Changing a nanobody at the surface of an ArsD family protein

The target is an ArsD family protein from Clostridia, an arsenic metallochaperone; proteins of this family carry arsenic to the pump that expels it from the cell. The sequence used here may be one domain of a longer protein.

Target sequence: MEAKKDNSEIVVYENNDEVADSIELRRFNKLCKILESKNICIKRYSFVEDREQFRQNKDLWHLICCAGIDMLPATYVNGKIEKIEGYPTKKDIYRWMSDV

The binder is a nanobody of 125 residues, numbered straight along the chain rather than by an antibody scheme. It meets the target through its three loops, CDR1, CDR2 and CDR3.

Starting binder sequence: EVQLVESGGGLVQPGGSLRLSCAASGFTVSDYAFAWFRQAPGKEREGVSGISGIAGTTYYADSVKGRFTISSDNAKNTVYLQMNSLRPEDTAVYYCARAGYIYEGGVITIYFKYWGKGTLVTVSS

A model of the two together, with the target as the first chain:
Amino acid sequence: MEAKKDNSEIVVYENNDEVADSIELRRFNKLCKILESKNICIKRYSFVEDREQFRQNKDLWHLICCAGIDMLPATYVNGKIEKIEGYPTKKDIYRWMSDV
Amino acid sequence: EVQLVESGGGLVQPGGSLRLSCAASGFTVSDYAFAWFRQAPGKEREGVSGISGIAGTTYYADSVKGRFTISSDNAKNTVYLQMNSLRPEDTAVYYCARAGYIYEGGVITIYFKYWGKGTLVTVSS
Repeated sequence: MEAKKDNSEIVVYENNDEVADSIELRRFNKLCKILESKNICIKRYSFVEDREQFRQNKDLWHLICCAGIDMLPATYVNGKIEKIEGYPTKKDIYRWMSDV
Repeated sequence: EVQLVESGGGLVQPGGSLRLSCAASGFTVSDYAFAWFRQAPGKEREGVSGISGIAGTTYYADSVKGRFTISSDNAKNTVYLQMNSLRPEDTAVYYCARAGYIYEGGVITIYFKYWGKGTLVTVSS
């Protein structure tokens, strides 16, 4: 059984600007810890540290090469952009996972 | 605050050279895309050259290829336009612009969002 087929793949691309540590970033970090305890893994890639992962997302790479990084954080779900300029909420995550 | 300040314009004879500077503040030039535009009296503004800091690529309008060179200096947070072999038809106000986007209905549309005030280049005998 392939676990990947049973779950939505949620990937967050973010800018690791330490000066920009925000309430929203802290909220999302706490949310990720809660989700991890439920075996829900949110992939996260840093623009500074994970540049190759950004390049592998050809849709995102084109957008940021043309328009810059202001759209980060950007979230892709199963390869489709679903949110920009903010981290996912708990409501966003469960909606994308379709846990009915 | 995002700001772009052009400088380096002036009066130059045909065949001469100028280097325009676009000093950026409020953001890091290497994380964005920029273009130089120009507008001659009575004409529409046109794109001249572009650079993507992230892709490391450049673009030139056909009318300036081989004569103009766009570059950036990340340490000075500045974008440059080196203009050589200048012609009277290059006379215009030159603007530096930084790319941005609009996000509506799940669709991202790219456009030049931030603009400097411009610097005048006059090519005349």

Nothing here was tested for binding at the bench: the structures and the effects of every change are computed by a structure prediction model.

The site on the target combines a helix stretch (W61, L63, I64, C65, C66, A67), the loop after it (G68, I69, D70, M71), two strand residues (I81, I84), and F47 and E85 from other loops. Much of it is nonpolar, with acidic groups at D70 and E85. In the starting model, CDR1 of the binder lies along the loop at I69 and D70, CDR2 reaches F47, W61, I64 and C65, and CDR3 covers the ground from L63 to E85. Each mutant below is compared with the incumbent, the best design so far, and replaces it only if it is predicted to be better.

The first mutant is I54M+A99I. In the starting binder, I54 in CDR2 sits among F47, W61, I64 and C65 of the target, while A99 in CDR3 makes only light contact with C66 and A67. I54M+A99I appears to impair binding to the target, and by a large margin in this prediction, so the starting design remains the incumbent. The model does not settle on a placement for either new side chain. Both are bulkier or longer than what they replace, and a close-fitting surface may not have room, but the pair does not say which change matters more.

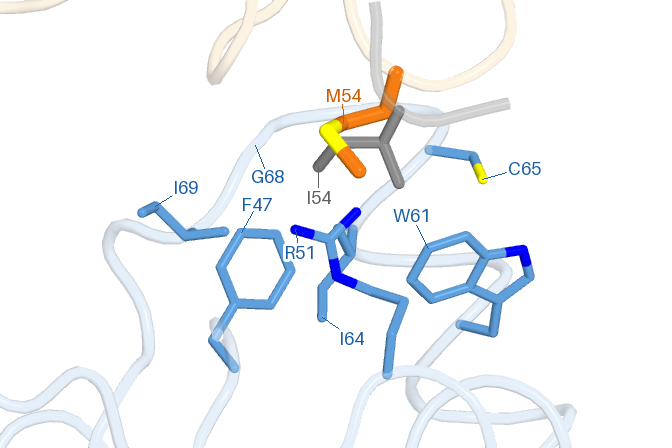
The I54M change, with the old side chain in gray, the new one in orange and target residues, including F47, W61, I64 and C65, in blue. Here and below, any dashes link polar atoms that lie close in one sampled model; the discussion ignores those that don't recur across predictions.

The next mutant, G100I+Y114S, changes two CDR3 residues at the edge of the contact: G100 grazes A67 of the target, and Y114 grazes D70. The G100I+Y114S form of the binder is predicted to grip the target much less tightly, and the incumbent stays. Neither new residue has a reliable position in the model. Glycine has no side chain, so a branched isoleucine may crowd the loop beside A67; the loss of the Y114 ring could also contribute.

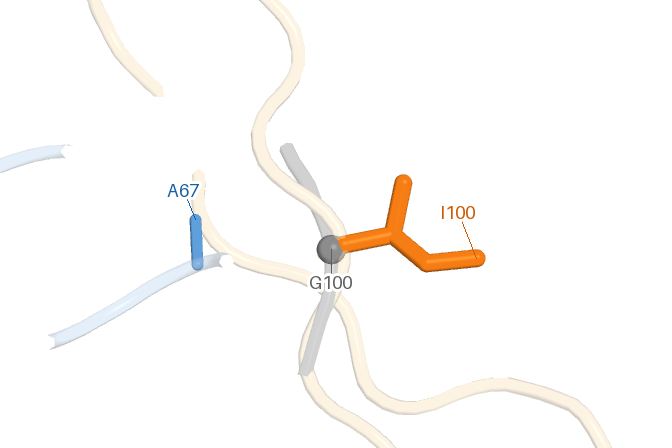
The G100I change laid onto the earlier design's pose, beside A67 of the target.

G100F+Y103R keeps attention on CDR3. G100 is the glycine beside A67, and Y103 lies against I84, a strand residue of the target. After G100F+Y103R, the binder likely binds far more loosely, according to the model, and the incumbent is unchanged. Again no trustworthy contacts can be read for the new side chains. This mutant puts a large ring where there was no side chain and a positive charge where there was a tyrosine, and by itself cannot separate the two.

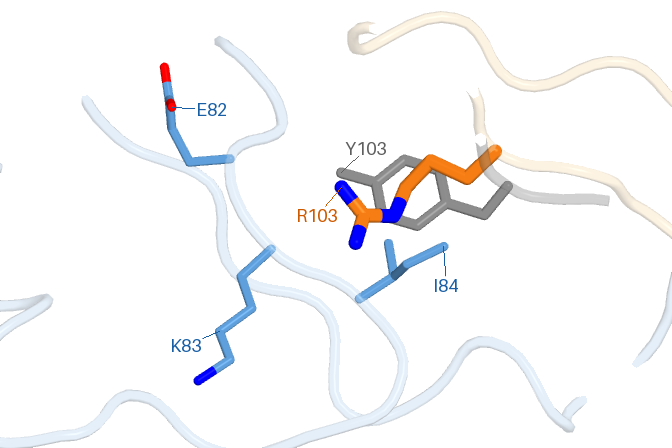
The Y103R change, near E82, K83 and I84 of the target.

A99Q+Y103R pairs the same arginine with a different partner. A99 touches C66 and A67 lightly, and Y103 rests on I84. The A99Q+Y103R variant looks like neither a better nor a worse binder than the incumbent, as far as the prediction can tell, so the starting design is kept. Q99 now lies against C66, and R103 still covers I84, perhaps through the long nonpolar part of its side chain. Since Y103R is tolerated here, suspicion in the previous mutant shifts toward G100F.

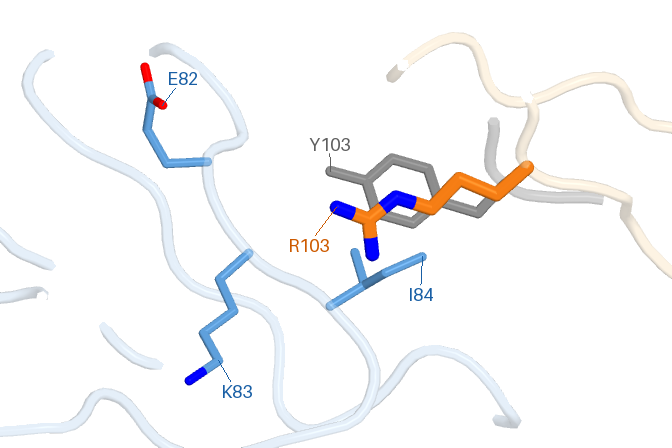
The Y103R change as it appears alongside A99Q, near E82, K83 and I84 of the target.

G100L+Y103F returns to the glycine beside A67, and trims the hydroxyl from the tyrosine that lies on I84. On this prediction, G100L+Y103F would make binding much weaker, and the incumbent stands. The model gives no dependable pose for L100 or F103. Y103F is a small change that keeps the ring, so the added bulk at position 100 is the likelier problem, though Y103F was not tried without it.

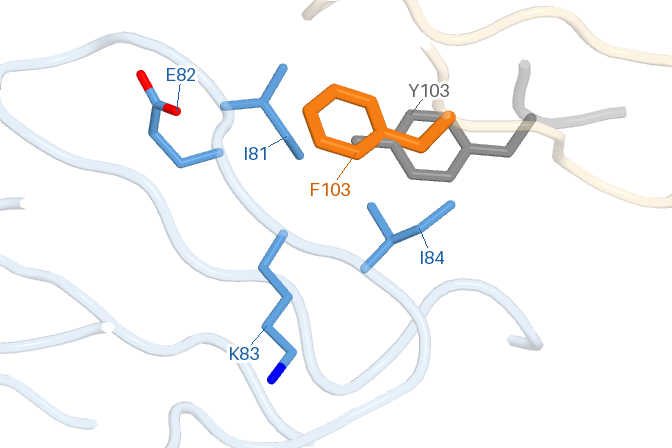
The Y103F change, near I81, E82, K83 and I84 of the target.

Y101F+T109I alters a central CDR3 residue. Y101 touches A67, D70, M71, I84 and E85 of the target, and its hydroxyl also hydrogen-bonds to E85 and to the backbone of D70 and M71. T109 has no steady contact with the target. If this binder is edited by Y101F+T109I, it will bind the target more strongly, the model predicts, and the double mutant becomes the new incumbent. F101 covers the same five residues without the hydrogen bonds, and I109 still touches nothing steadily. One possible reason is that a plain ring suits this largely nonpolar pocket, but the contacts alone do not explain the gain, and I109 may share in it.

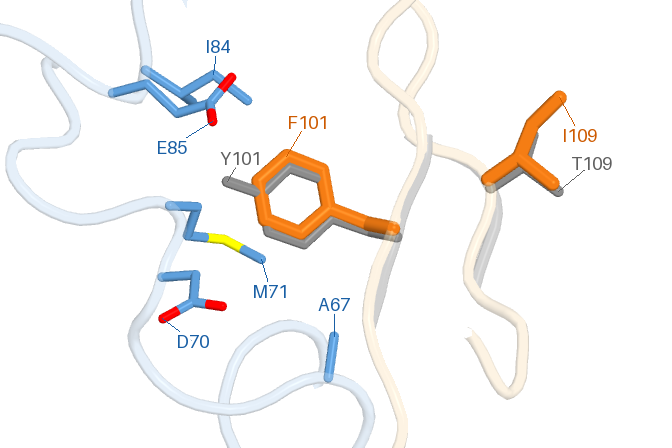
The Y101F and T109I changes, with A67, D70, M71, I84 and E85 of the target.

R98S+F101S is made on that new incumbent. R98 forms a salt bridge with D70 of the target, and F101 holds the five contacts just described. R98S+F101S appears to impair binding to the target severely in the model, and the incumbent is kept. Neither serine is placed with confidence. Serine can supply neither the positive charge that pairs with D70 nor an aromatic ring, so either loss could be to blame.

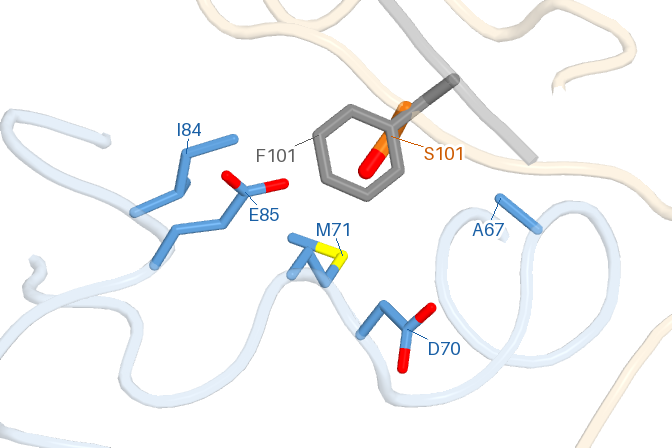
The F101S change, with A67, D70, M71, I84 and E85 of the target.

Y32S+A55L changes CDR1 and CDR2 together. Y32 lies over G68, I69 and D70 and hydrogen-bonds to D70; A55 sits against C65. The Y32S+A55L form of the binder is predicted to grip the target much less tightly, and the incumbent remains. S32 keeps only a light touch on G68, while L55 stays on C65. Nearby, I54 loses W61 and C65, although Y103 and I108 pick up contacts with I81. The missing tyrosine ring is a plausible cause, but the larger residue at 55 could be what disturbs I54.

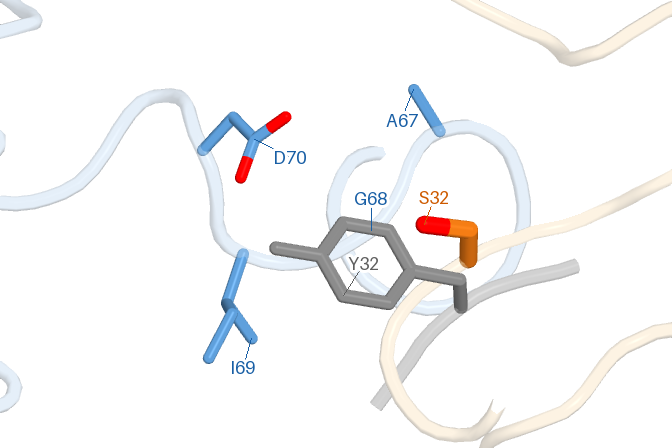
The Y32S change, with A67, G68, I69 and D70 of the target.

D31G+I54L stays in the same two loops. D31 touches I69 and shares a backbone-to-backbone hydrogen bond with it; I54 fills the space between F47, W61, I64 and C65. After D31G+I54L, the binder likely binds far more loosely, in the model's estimate, and is not carried forward. L54 keeps all four of its neighbors, whereas G31 loses I69 and only grazes I64 and G68. That points to the glycine, which has no side chain to offer, but does not prove it.

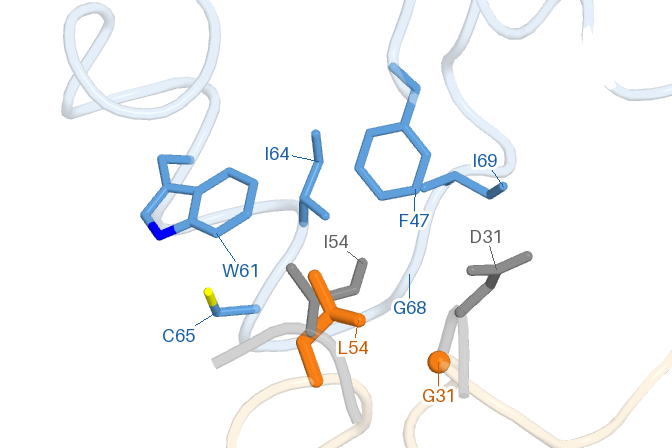
The I54L and D31G changes, with target residues including F47, W61, I64, C65 and I69.

Y32R+A99E brings charge to two places. Y32 is the tyrosine over G68, I69 and D70, and A99 is the small residue near C66 and A67. The Y32R+A99E variant looks like a much worse binder than the incumbent, on the computed evidence, and the incumbent holds its place. Neither charged side chain has a believable pose. Arginine might have been expected to pair with D70, but it lacks the tyrosine's ring, and glutamate places a negative charge near nonpolar A67.

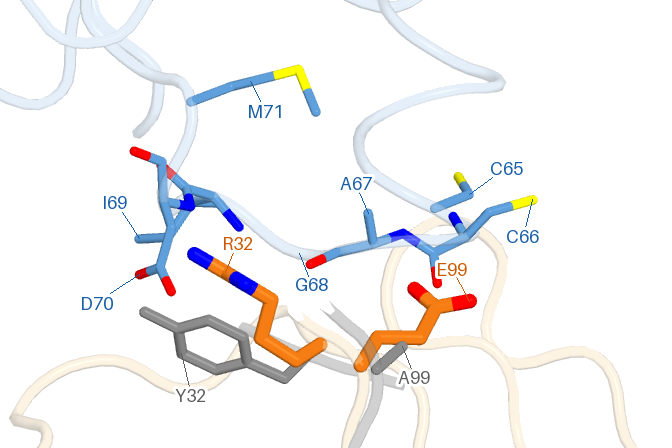
The Y32R and A99E changes laid onto the earlier design's pose, with target residues from C65 to M71.

F101W+I110K changes two CDR3 residues with nonpolar contacts: F101 in its five-residue pocket, and I110 against L63, C66 and A67. On this prediction, F101W+I110K would make binding much weaker, and the incumbent stays. W101 shifts to L63, C66, A67 and M71, with a hydrogen bond to the backbone of L63, and gives up D70, I84 and E85. K110 barely reaches C66. Some neighbors gain contacts, but Y32 loses its hydrogen bond to D70. The larger tryptophan may not fit where phenylalanine did, and a charged lysine suits a nonpolar patch poorly.

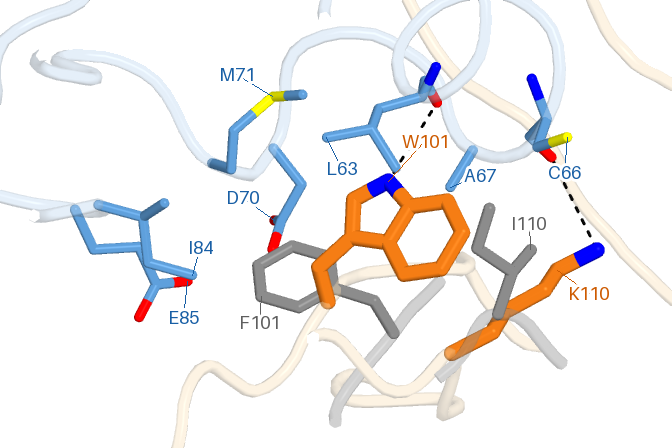
The F101W and I110K changes, with target residues including L63, C66, A67, D70 and I84.

D31N+A33P is confined to CDR1. D31 has its contact and backbone hydrogen bond with I69, while A33 lightly touches C65 and C66. If this binder is edited by D31N+A33P, it will bind the target more strongly, by the model's reckoning, and this mutant becomes the incumbent. N31 still touches I69 but lacks the backbone hydrogen bond, and P33 now rests on C66 and A67. A99 also gains A67, while I110 loses L63. The larger nonpolar surface of proline may help, though the part played by D31N is not separated.

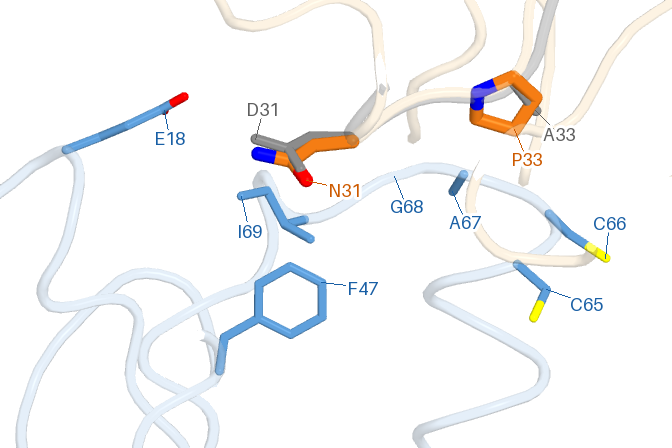
The D31N and A33P changes, with target residues including C65, C66, A67 and I69.

Y32R+A55V, built on the new incumbent, takes Y32 from its place over G68, I69 and D70, and A55 from its place on C65. Y32R+A55V appears to impair binding to the target, again heavily and again only as a prediction, so the incumbent stays. Neither new residue can be placed reliably. Loss of the aromatic ring at 32 is a consistent suspect, though the valine's extra bulk is not excluded.

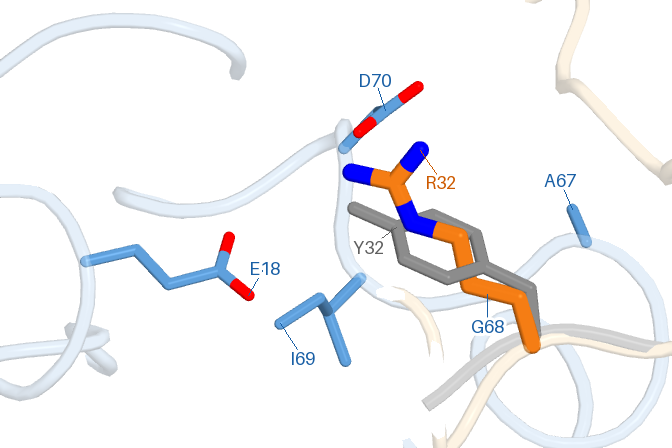
The Y32R change laid onto the earlier design's pose, with E18, A67, G68, I69 and D70 of the target.

F27Y+I54T changes F27, which brushes E18 of the target, and I54, with its four neighbors F47, W61, I64 and C65. The F27Y+I54T form of the binder is predicted to grip the target much less tightly, and the incumbent remains. Y27 has no steady contact, and T54 keeps W61 and I64 but drops F47 and C65. N31 regains the backbone hydrogen bond with I69, evidently not enough to compensate. Threonine is smaller and more polar than isoleucine, which fits the loss.

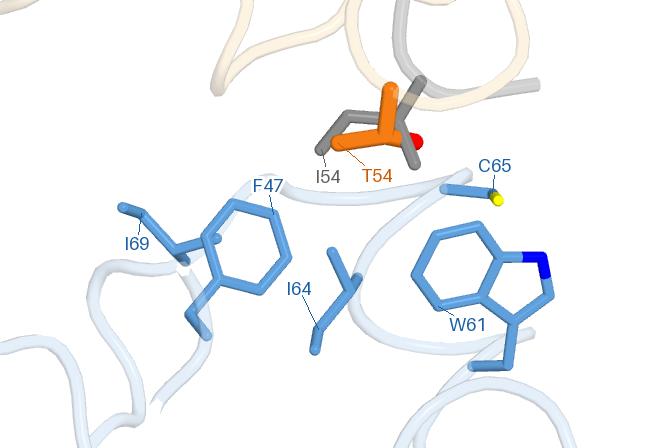
The I54T change, with F47, W61, I64, C65 and I69 of the target.

S52N+R98P concerns two polar contacts: the S52 side chain hydrogen-bonds to the backbone of C65, and R98 forms the salt bridge with D70. After S52N+R98P, the binder likely binds far more loosely, the model suggests, and the incumbent is retained. No firm pose emerges for either residue. Proline carries no charge to pair with D70, a likely reason, but S52N is not cleared by this mutant.

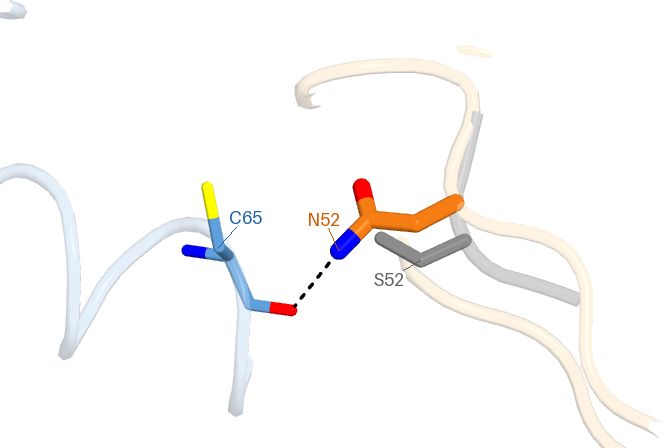
The S52N change, beside C65 of the target.

S52N+I110P joins the same asparagine to a change at I110, which lies against C66 and A67. The S52N+I110P variant looks like a better binder than the incumbent, in the model's view, and takes its place. N52 keeps the hydrogen bond to the backbone of C65, and P110 keeps both of its contacts. N31 regains its backbone hydrogen bond with I69, while P33 loses A67 and A55 loses C65. These mixed shifts do not fully explain the gain. They do show that S52N can be accommodated, which makes R98P the likelier fault in the previous mutant.

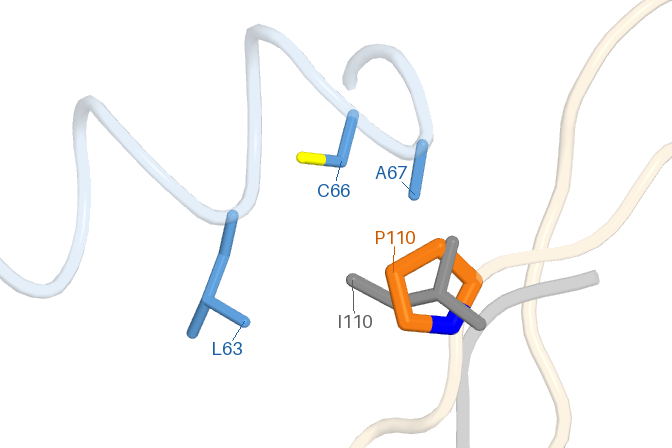
The I110P change, with L63, C66 and A67 of the target.

This last mutant is the best design overall. It carries D31N, A33P, S52N, Y101F, T109I and I110P, and is predicted to bind far better than the starting binder.

Final binder sequence: EVQLVESGGGLVQPGGSLRLSCAASGFTVSNYPFAWFRQAPGKEREGVSGINGIAGTTYYADSVKGRFTISSDNAKNTVYLQMNSLRPEDTAVYYCARAGFIYEGGVIIPYFKYWGKGTLVTVSS

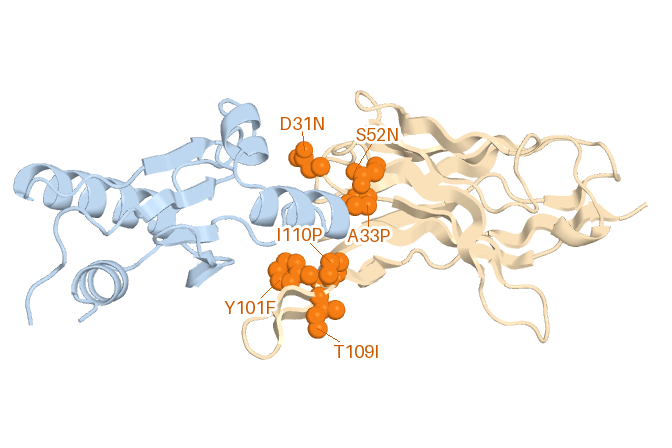
The whole final complex, with the target in pale blue, the binder in pale orange, and side chains that differ from the start as orange spheres.

What does this target want from a binder? The predictions favor an aromatic, nonpolar residue at 101, where phenylalanine covers A67, D70, M71, I84 and E85; serine and tryptophan both came with large losses, each beside another change. They favor keeping R98, whose positive charge meets D70, and Y32, whose ring covers G68 to D70; every replacement tried at either position did badly, always in a pair. I54 suits the nonpolar pocket by W61 and I64, and methionine, leucine and threonine all came with losses, though leucine kept its contacts.

Around these, position 52 wants a polar side chain that can reach the backbone of C65, and position 31 a residue that keeps hold of I69, as asparagine does and glycine does not. Proline is favored at 33 and 110, against C66 and its neighbors, while lysine at 110 is doubtful. Position 103 is more forgiving, since arginine can stand in for tyrosine on I84. The predictions advise against bulk at G100, where isoleucine, leucine and phenylalanine all accompanied large losses, and suggest caution about enlarging A55. At A99, glutamine is tolerated, while isoleucine and glutamate remain under suspicion. Because every change was made in a pair, these are leanings to test, not settled rules.